The target is a nucleotidyltransferase domain-containing protein from the Terrabacteria group, or possibly one domain of it.

Target sequence: MAVEQLPHEVWDIIDRIRVGYDPQRIIVFGSYARGTERSGSDLDLLVVKDTTARWADRVREVSRLVTPRRLPMDIIVKTPDEIEEALRERELFVRQIIEEGIVAYEREPASA

Starting nanobody, numbered sequentially along the chain: EVQLVESGGGLVQAGGSLRLSCVASGINVRDNVLAWYRQPPGNERDWVATINGDRTAYADSVKGRFTVSRDNAKNTLYLQMNSLEPEDTATYYCWDQENDIWGQGTLVTVSS

A model of the two together, with the target as the first chain:
């Protein structure tokens, strides 16, 4: 429903990250998730990836996949464990993203 | 040294088909994340398709008409383009994500 109302250039970005980075989940938040985006609004993305890479390396890898940037965007990459820890600690920012964002992609869990 | 060489471009009538090739050296096409981009005359490069292992993704504008594939024995990436439209006119490039290397491009012109 709300997922299908994202602009097609956002879907192209999501698909590039999905295939190129192979994350567990991609969540759109901020103005694009609320449908209130304007010219110049950042596309806010939370990418959930089970990785041991340092935070800066994660962001760099995802950023290469979406170059050239057709719209400004703000990309956050967290591991599933980092998300779970943030929720246990009641961090409002992460909680809002998880509860109110649009889950644009979610990989099926491994069978084991 | 990683090198990518595109070929197979040319002039084709609308509704026609064309297969582009990208021969790689210095990498194995099986192992790398590879993509096709295109640059229409006077415009920026646009993403076309990505292949990563068994996963593929396509820009909305080419879904159902274009297919990315590879031949690991020939170390070659392909783009099969069907139902071509004049809007598909562009220089087509292949890209190796891991090394951030581009080919020289091959020109496709689709006429009415």
């Amino acid at each position: 429903m709300a997922v299908e109302q994202l602009p097609h250039e956002v879907w192209d970005i999501i698909d590039r990250i999905r295939v190129g980075y192979d994350p567990q989940r991609i969540i759109v938040f901020g103005s694009y998730a609320r449908g209130t985006e304007r010219s110049g609004s950042d596309l806010d993305l939370l990418v959930v990836k089970d990785t041991t890479a340092r935070w800066a390396d994660r962001v760099r890898e995802v950023s290469r996949l979406v170059t050239p940037r057709r719209l400004p965007m703000d990309i956050i990459v967290k591991t599933p464990d980092e998300i779970e820890e943030a929720l246990r600690e009641r961090e409002l920012f992460v909680r809002q993203i998880i509860e109110e964002g649009i889950v644009a992609y979610e990989r099926e869990p491994a069978s084991a | 040294e990683v090198q990518l060489v595109e070929s197979g471009g040319g002039l084709v009538q609308a509704g026609g088909s064309l297969r582009l090739s990208c021969v790689a050296s210095g990498i194995n096409v099986r192992d790398n994340v590879l993509a096709w981009y295109r640059q229409p005359p006077g415009n920026e490069r646009d993403w076309v398709a990505t292949i990563n292992g068994d996963r593929t993704a396509y820009a909305d504008s080419v879904k159902g008409r274009f297919t990315v594939s590879r031949d690991n024995a020939k170390n070659t990436l392909y783009l099969q383009m069907n139902s071509l439209e004049p809007e598909d006119t562009a220089t087509y490039y292949c890209w190796d994500q891991e090394n951030d290397i581009w080919g020289q491009g091959t020109l496709v012109t689709v006429s009415s």

Every structure and binding outcome below is a computed prediction, and none comes from measurement.

Round 1 tests A59L in the binder's CDR2, and predicted binding comes out about equal to that of the starting design. Alanine and leucine both only graze target D12, so the larger side chain finds no additional surface to cover. Elsewhere, binder R55 gains a hydrogen bond to target Y105, while binder W47 loses its packing against target D12. The starting design remains the parent sequence.

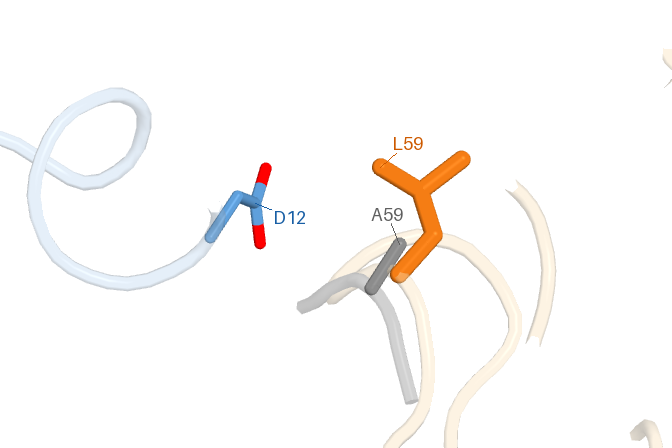
A59L beside target D12, with the old side chain in gray, the new one in orange and target residues in blue, as in all close-ups. The close-ups each come from a single predicted structure, whose polar contacts are dashed; a bond that most other predictions lack is treated as absent in the text.

In round 2, the CDR2 variant T56A is predicted to bind more tightly than the parent sequence. Threonine brushes target R18 and V19, and alanine brushes only V19. The larger changes lie elsewhere: binder Y37 and E98 gain hydrogen bonds with target T67 and R64, respectively, while binder Q97 loses one to the backbone of target G20. Removing the branched side chain may let the nanobody settle slightly differently. T56A is carried forward.

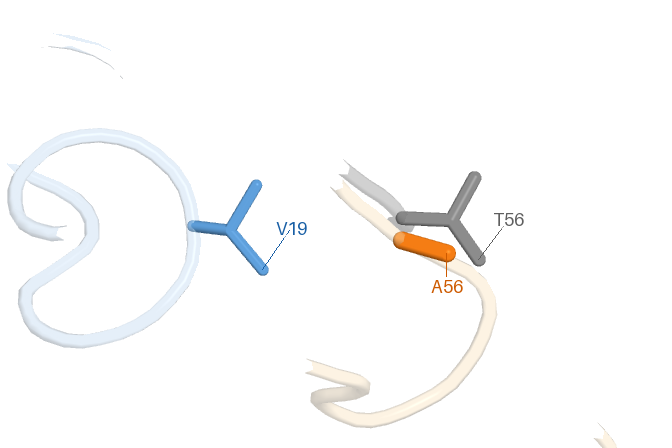
T56A with target V19.

Round 3 introduces N28L in CDR1, which probably leaves the binder holding the target less tightly. Neither asparagine nor leucine makes a lasting contact with the target, so the contacts do not explain the predicted loss. The substitution is dropped.

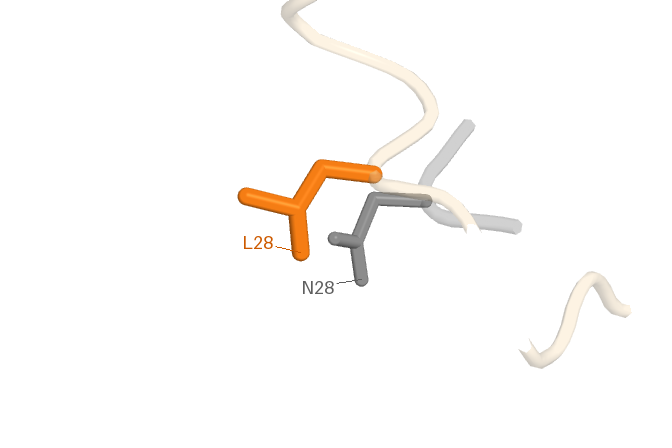
N28L, with no target residue near enough to draw.

Round 4 combines A56K in CDR2 with E98F in CDR3, and the predicted outcome is a large loss of binding. In the parent sequence, A56 lightly touches target V19 and the backbone of E98 hydrogen-bonds to target R64. The variant cannot be placed reliably on the target. Lysine adds length and positive charge near target R18, and phenylalanine removes a negative charge near target R64. Either could be responsible, and neither is kept.

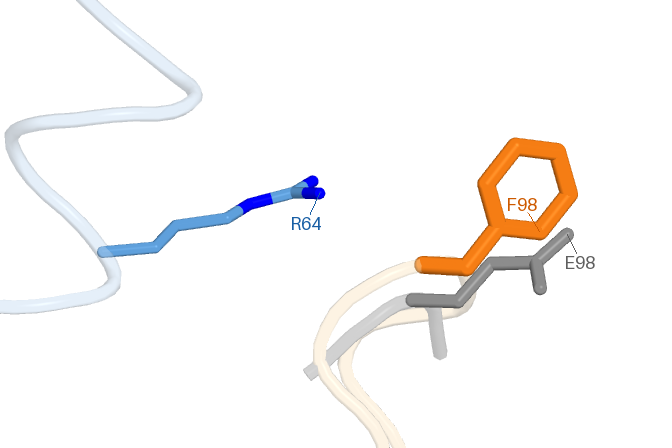
E98F with target R64.

With A56P in round 5, computed binding is far weaker than for the parent sequence. The light contact of A56 with target V19 gives way to a complex with no dependable arrangement. Proline restricts the backbone and lacks an amide hydrogen, so it may distort the part of CDR2 between binder R55 and A57, both of which contact the target. Alanine stays.

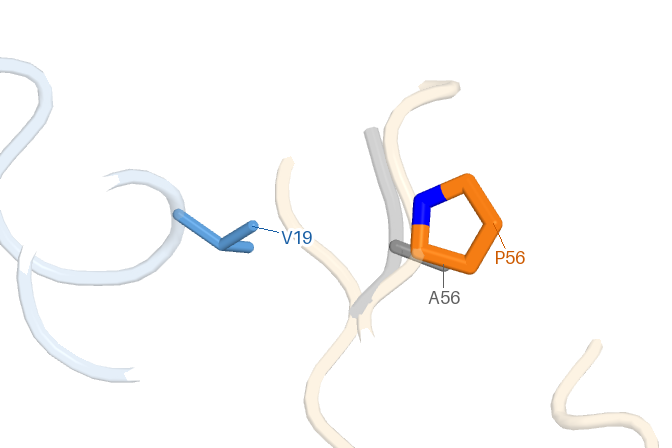
A56P with target V19.

In round 6, the CDR3 variant D100S is expected to bind much less tightly than the parent sequence. D100 lies against target R64, whereas the serine variant has no well-defined binding mode. An acidic side chain complements arginine, and losing that charge is a plausible cause, although a role in shaping CDR3 is also possible. D100 is retained.

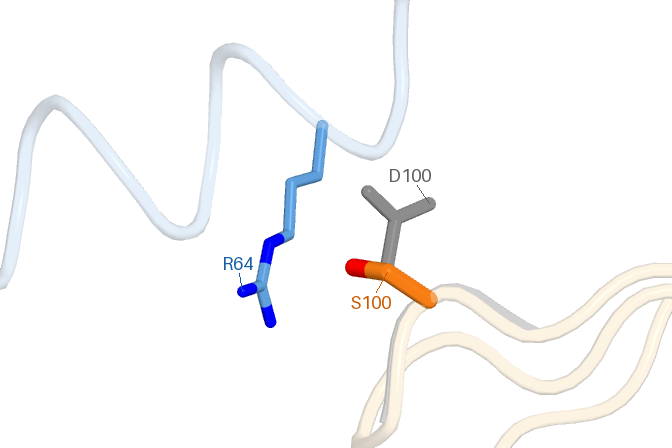
D100S near target R64, with the variant superimposed on the earlier design's pose.

Round 7 makes the CDR3 substitution Q97R, which is predicted to leave the binder far less able to hold the target. Q97 hydrogen-bonds through its backbone to target R64 and rests against target L65. With arginine, the model finds no trustworthy placement. A long, positively charged side chain probably fits poorly beside another arginine and a leucine. The parent sequence is unchanged.

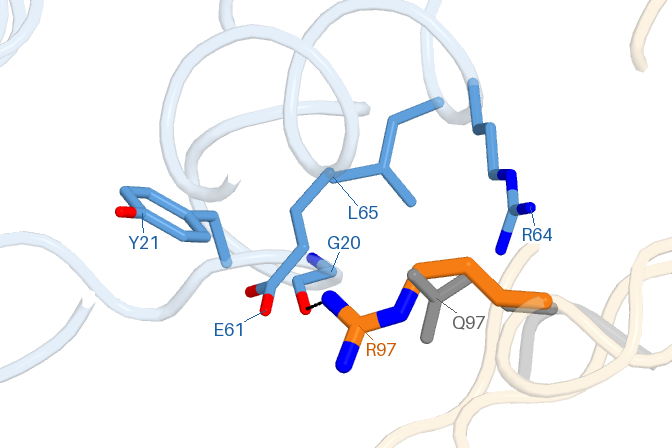
Q97R with target G20, Y21, E61, R64 and L65.

The computed outcome of round 8, N52V in CDR2, is a large drop in binding. N52 both lies against target V19 and hydrogen-bonds to its backbone, and the valine variant does not dock convincingly. Valine can supply nonpolar contact, but its side chain cannot form a hydrogen bond. That suggests the polar link to the target backbone is an important part of what asparagine provides. N52 stays.

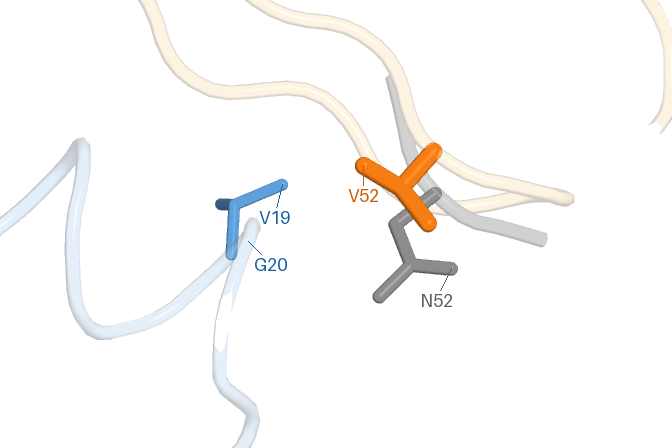
N52V with target V19 and G20.

With W95S + Q97I in round 9, both in CDR3, predicted binding is stronger than for the parent sequence. W95 covers target R64 and L65, while serine makes no steady contact. Isoleucine packs against target R64, replacing glutamine's backbone hydrogen bond to R64 and its contact with L65. Binder E98 also loses its backbone hydrogen bond to R64 and now lies against target L65 and E61, despite sharing the charge of the latter.

Removing the bulky indole may give CDR3 room to reseat, and isoleucine suits the hydrocarbon stretch of an arginine side chain. The gain cannot be assigned to either substitution alone, and both enter the parent sequence.

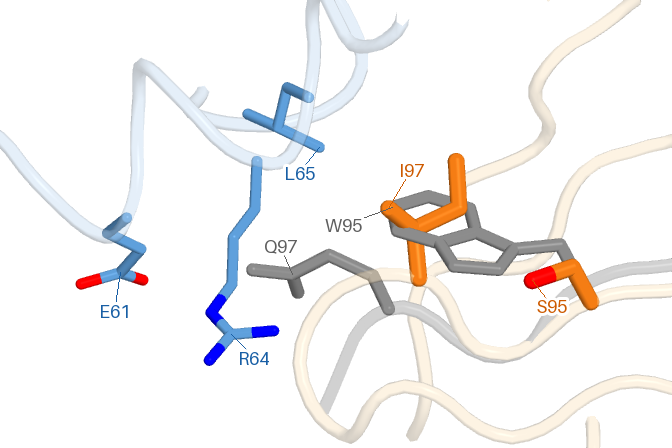
W95S + Q97I with target E61, R64 and L65.

In round 10, the variant with V33S in CDR1 and T50D in CDR2 is predicted to bind far less tightly than the parent sequence. V33 sits against target G20, and T50 skims target V19 and G20. After the change, the position of the binder is uncertain. Both substitutions make this patch more polar, and aspartate may be costly to bury without a charge partner. Their effects are not separated, and both are discarded.

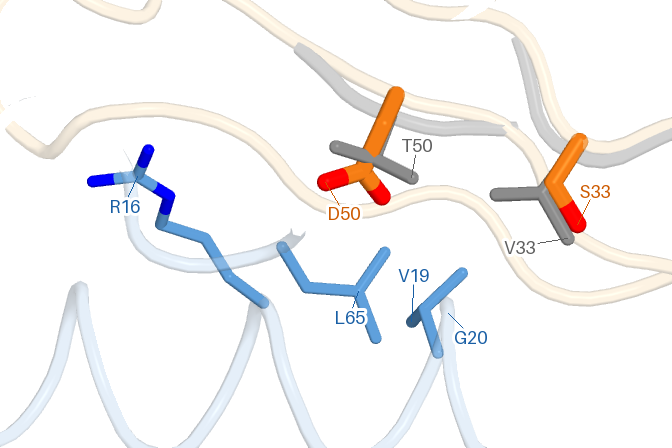
V33S + T50D near target R16, V19, G20 and L65, with the variant overlaid on the earlier design's pose.

Round 11 tests E98D in CDR3, which probably weakens the binder's hold on the target. Glutamate lies against target E61, R64 and L65. The shorter aspartate gives up that packing, along with the close approach to the like-charged E61, and forms a backbone hydrogen bond to R64. Binder R55 also gains a hydrogen bond to the backbone of target R18. The predicted loss suggests that glutamate's reach is worth more than these compensations, and E98 stays.

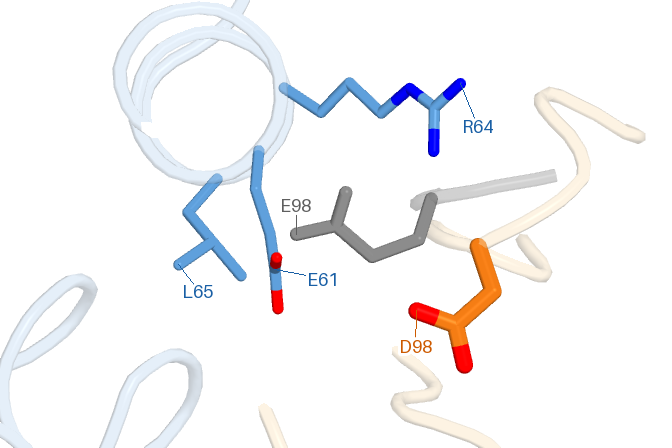
E98D with target E61, R64 and L65.

In round 12, the modelled outcome of I97S is a large loss of binding. Isoleucine rests on target R64, while the serine variant has no reliable bound arrangement. Serine is probably too small to cover this surface, particularly now that binder position 95 is also serine. Together with Q97R, this points to a need for an uncharged side chain of moderate size. I97 is kept.

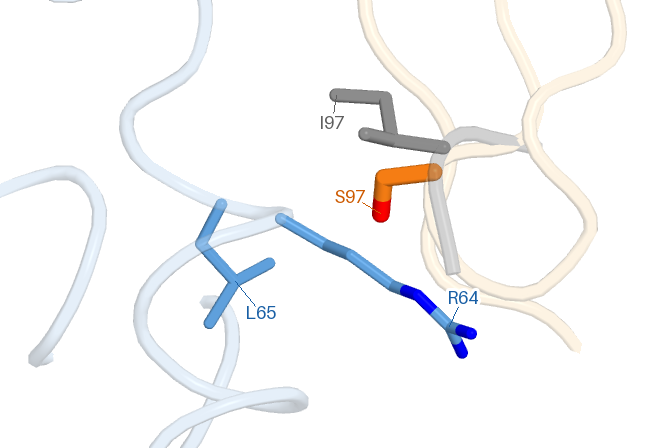
I97S with target R64 and L65.

With Y58H in CDR2, round 13 gives stronger computed binding than the parent sequence. Tyrosine and histidine each make only marginal contact with target D12. Binder E98 regains its backbone hydrogen bond to target R64, but that is in another loop, so any effect of the smaller ring is likely indirect. The local contacts do not account for the gain. Y58H is carried forward.

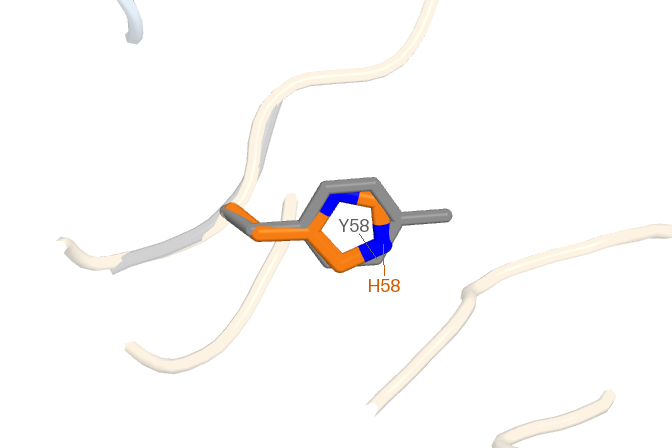
Y58H, with no target residue close enough to be shown.

In round 14, the CDR1 variant V33L is predicted to bind less tightly than the parent sequence. Valine sits against target G20, and leucine keeps that contact while also reaching target L65. The added contact does not help, perhaps because the longer side chain crowds a space that valine already fills. V33 is retained.

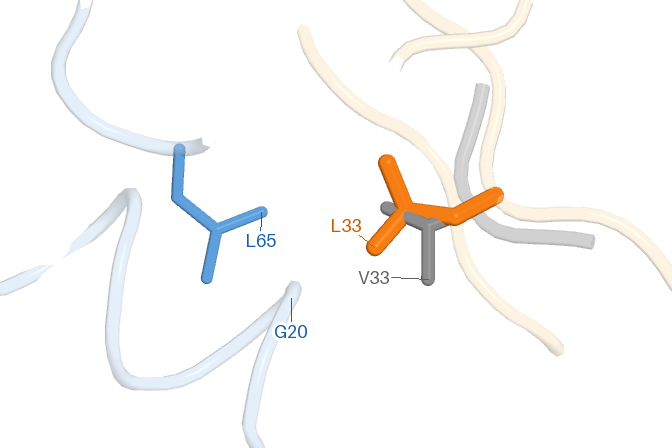
V33L with target G20 and L65.

Round 15 pairs R55E + H58Y in CDR2, and the predictions leave the binder with a far weaker hold on the target. R55 lies against target V19 and D22 and forms a salt bridge with D22, while H58 only grazes target D12. The variant has no credible docked position. H58Y restores the tyrosine of the round 9 design, which does dock, so R55E is the likely main cause. It replaces an attraction to D22 with a like charge. Neither substitution is kept.

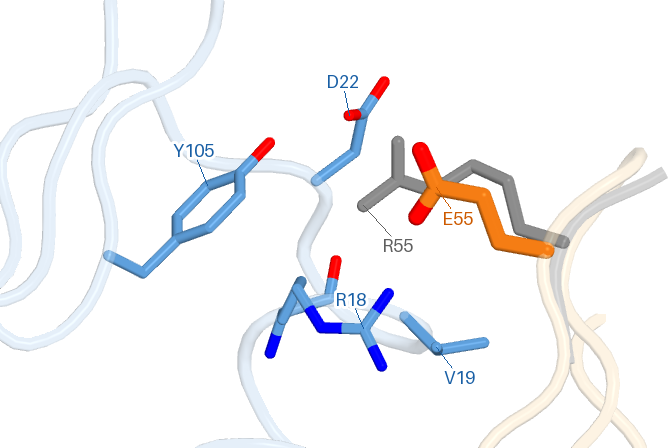
R55E near target R18, V19, D22 and Y105, with the variant superimposed on the earlier design's pose.

The predicted outcome of V33A in round 16 is a large loss of binding. Valine's packing against target G20 shrinks to a faint touch with alanine. Glycine has no side chain to fill the gap, so the binder presumably has to supply the bulk. With leucine also unfavorable, valine appears to be the best-fitting size tested, and it stays.

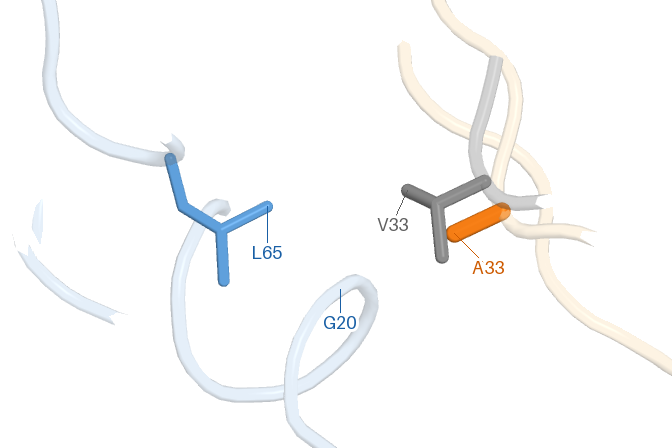
V33A with target G20 and L65.

The best design overall is the round 13 variant, which carries T56A + Y58H + W95S + Q97I. It is predicted to bind far better than the starting design, and its modelled interface is moderately confident.

Final sequence: EVQLVESGGGLVQAGGSLRLSCVASGINVRDNVLAWYRQPPGNERDWVATINGDRAAHADSVKGRFTVSRDNAKNTLYLQMNSLEPEDTATYYCSDIENDIWGQGTLVTVSS

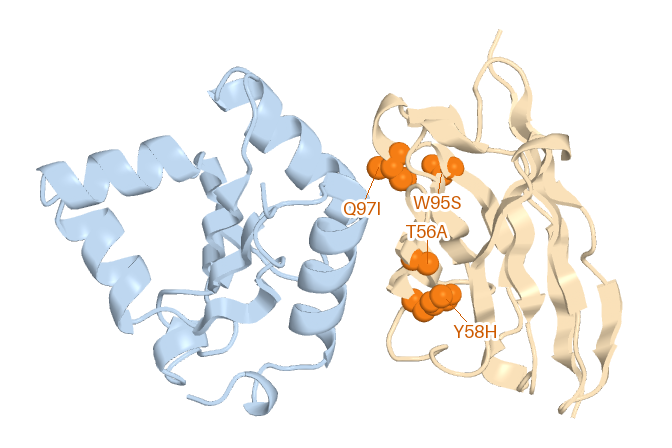
The whole final complex, with the target in pale blue, the binder in pale orange and side chains that differ from the start as orange spheres.

Around target V19, G20 and D22, the predictions favor close fit and specific polar partners. Binder position 33 is best as valine against G20, position 52 as an asparagine that hydrogen-bonds to the V19 backbone, and position 55 as an arginine paired with D22. Binder A57 lies against target D15 and V19. Alanine at 56 and histidine at 58 are favored although they make little direct contact.

At target R64 and L65, the predictions favor isoleucine at binder position 97, together with serine at 95, and glutamate over aspartate at 98. Aspartate at 100 is also worth keeping, although it is not among the final design's main contacts.

The rest of the modelled interface comes from binder residues that are never substituted, so their importance is untested. Y37 hydrogen-bonds to target R16 and the T67 backbone, and W47 lies against target D12 and R16. The R45 backbone and the D46 carboxylate engage target R70. D60 contacts target H8 and D12, and K63 forms a salt bridge with target D15.

The predictions argue against shrinking or enlarging binder residue 33, removing the hydrogen-bonding side chain at 52, or placing an acid at 55. They also disfavor leucine at 28, proline at 56, arginine or serine at 97, and serine at 100. The combinations A56K + E98F and V33S + T50D are best avoided as well, though the share of each substitution is unresolved.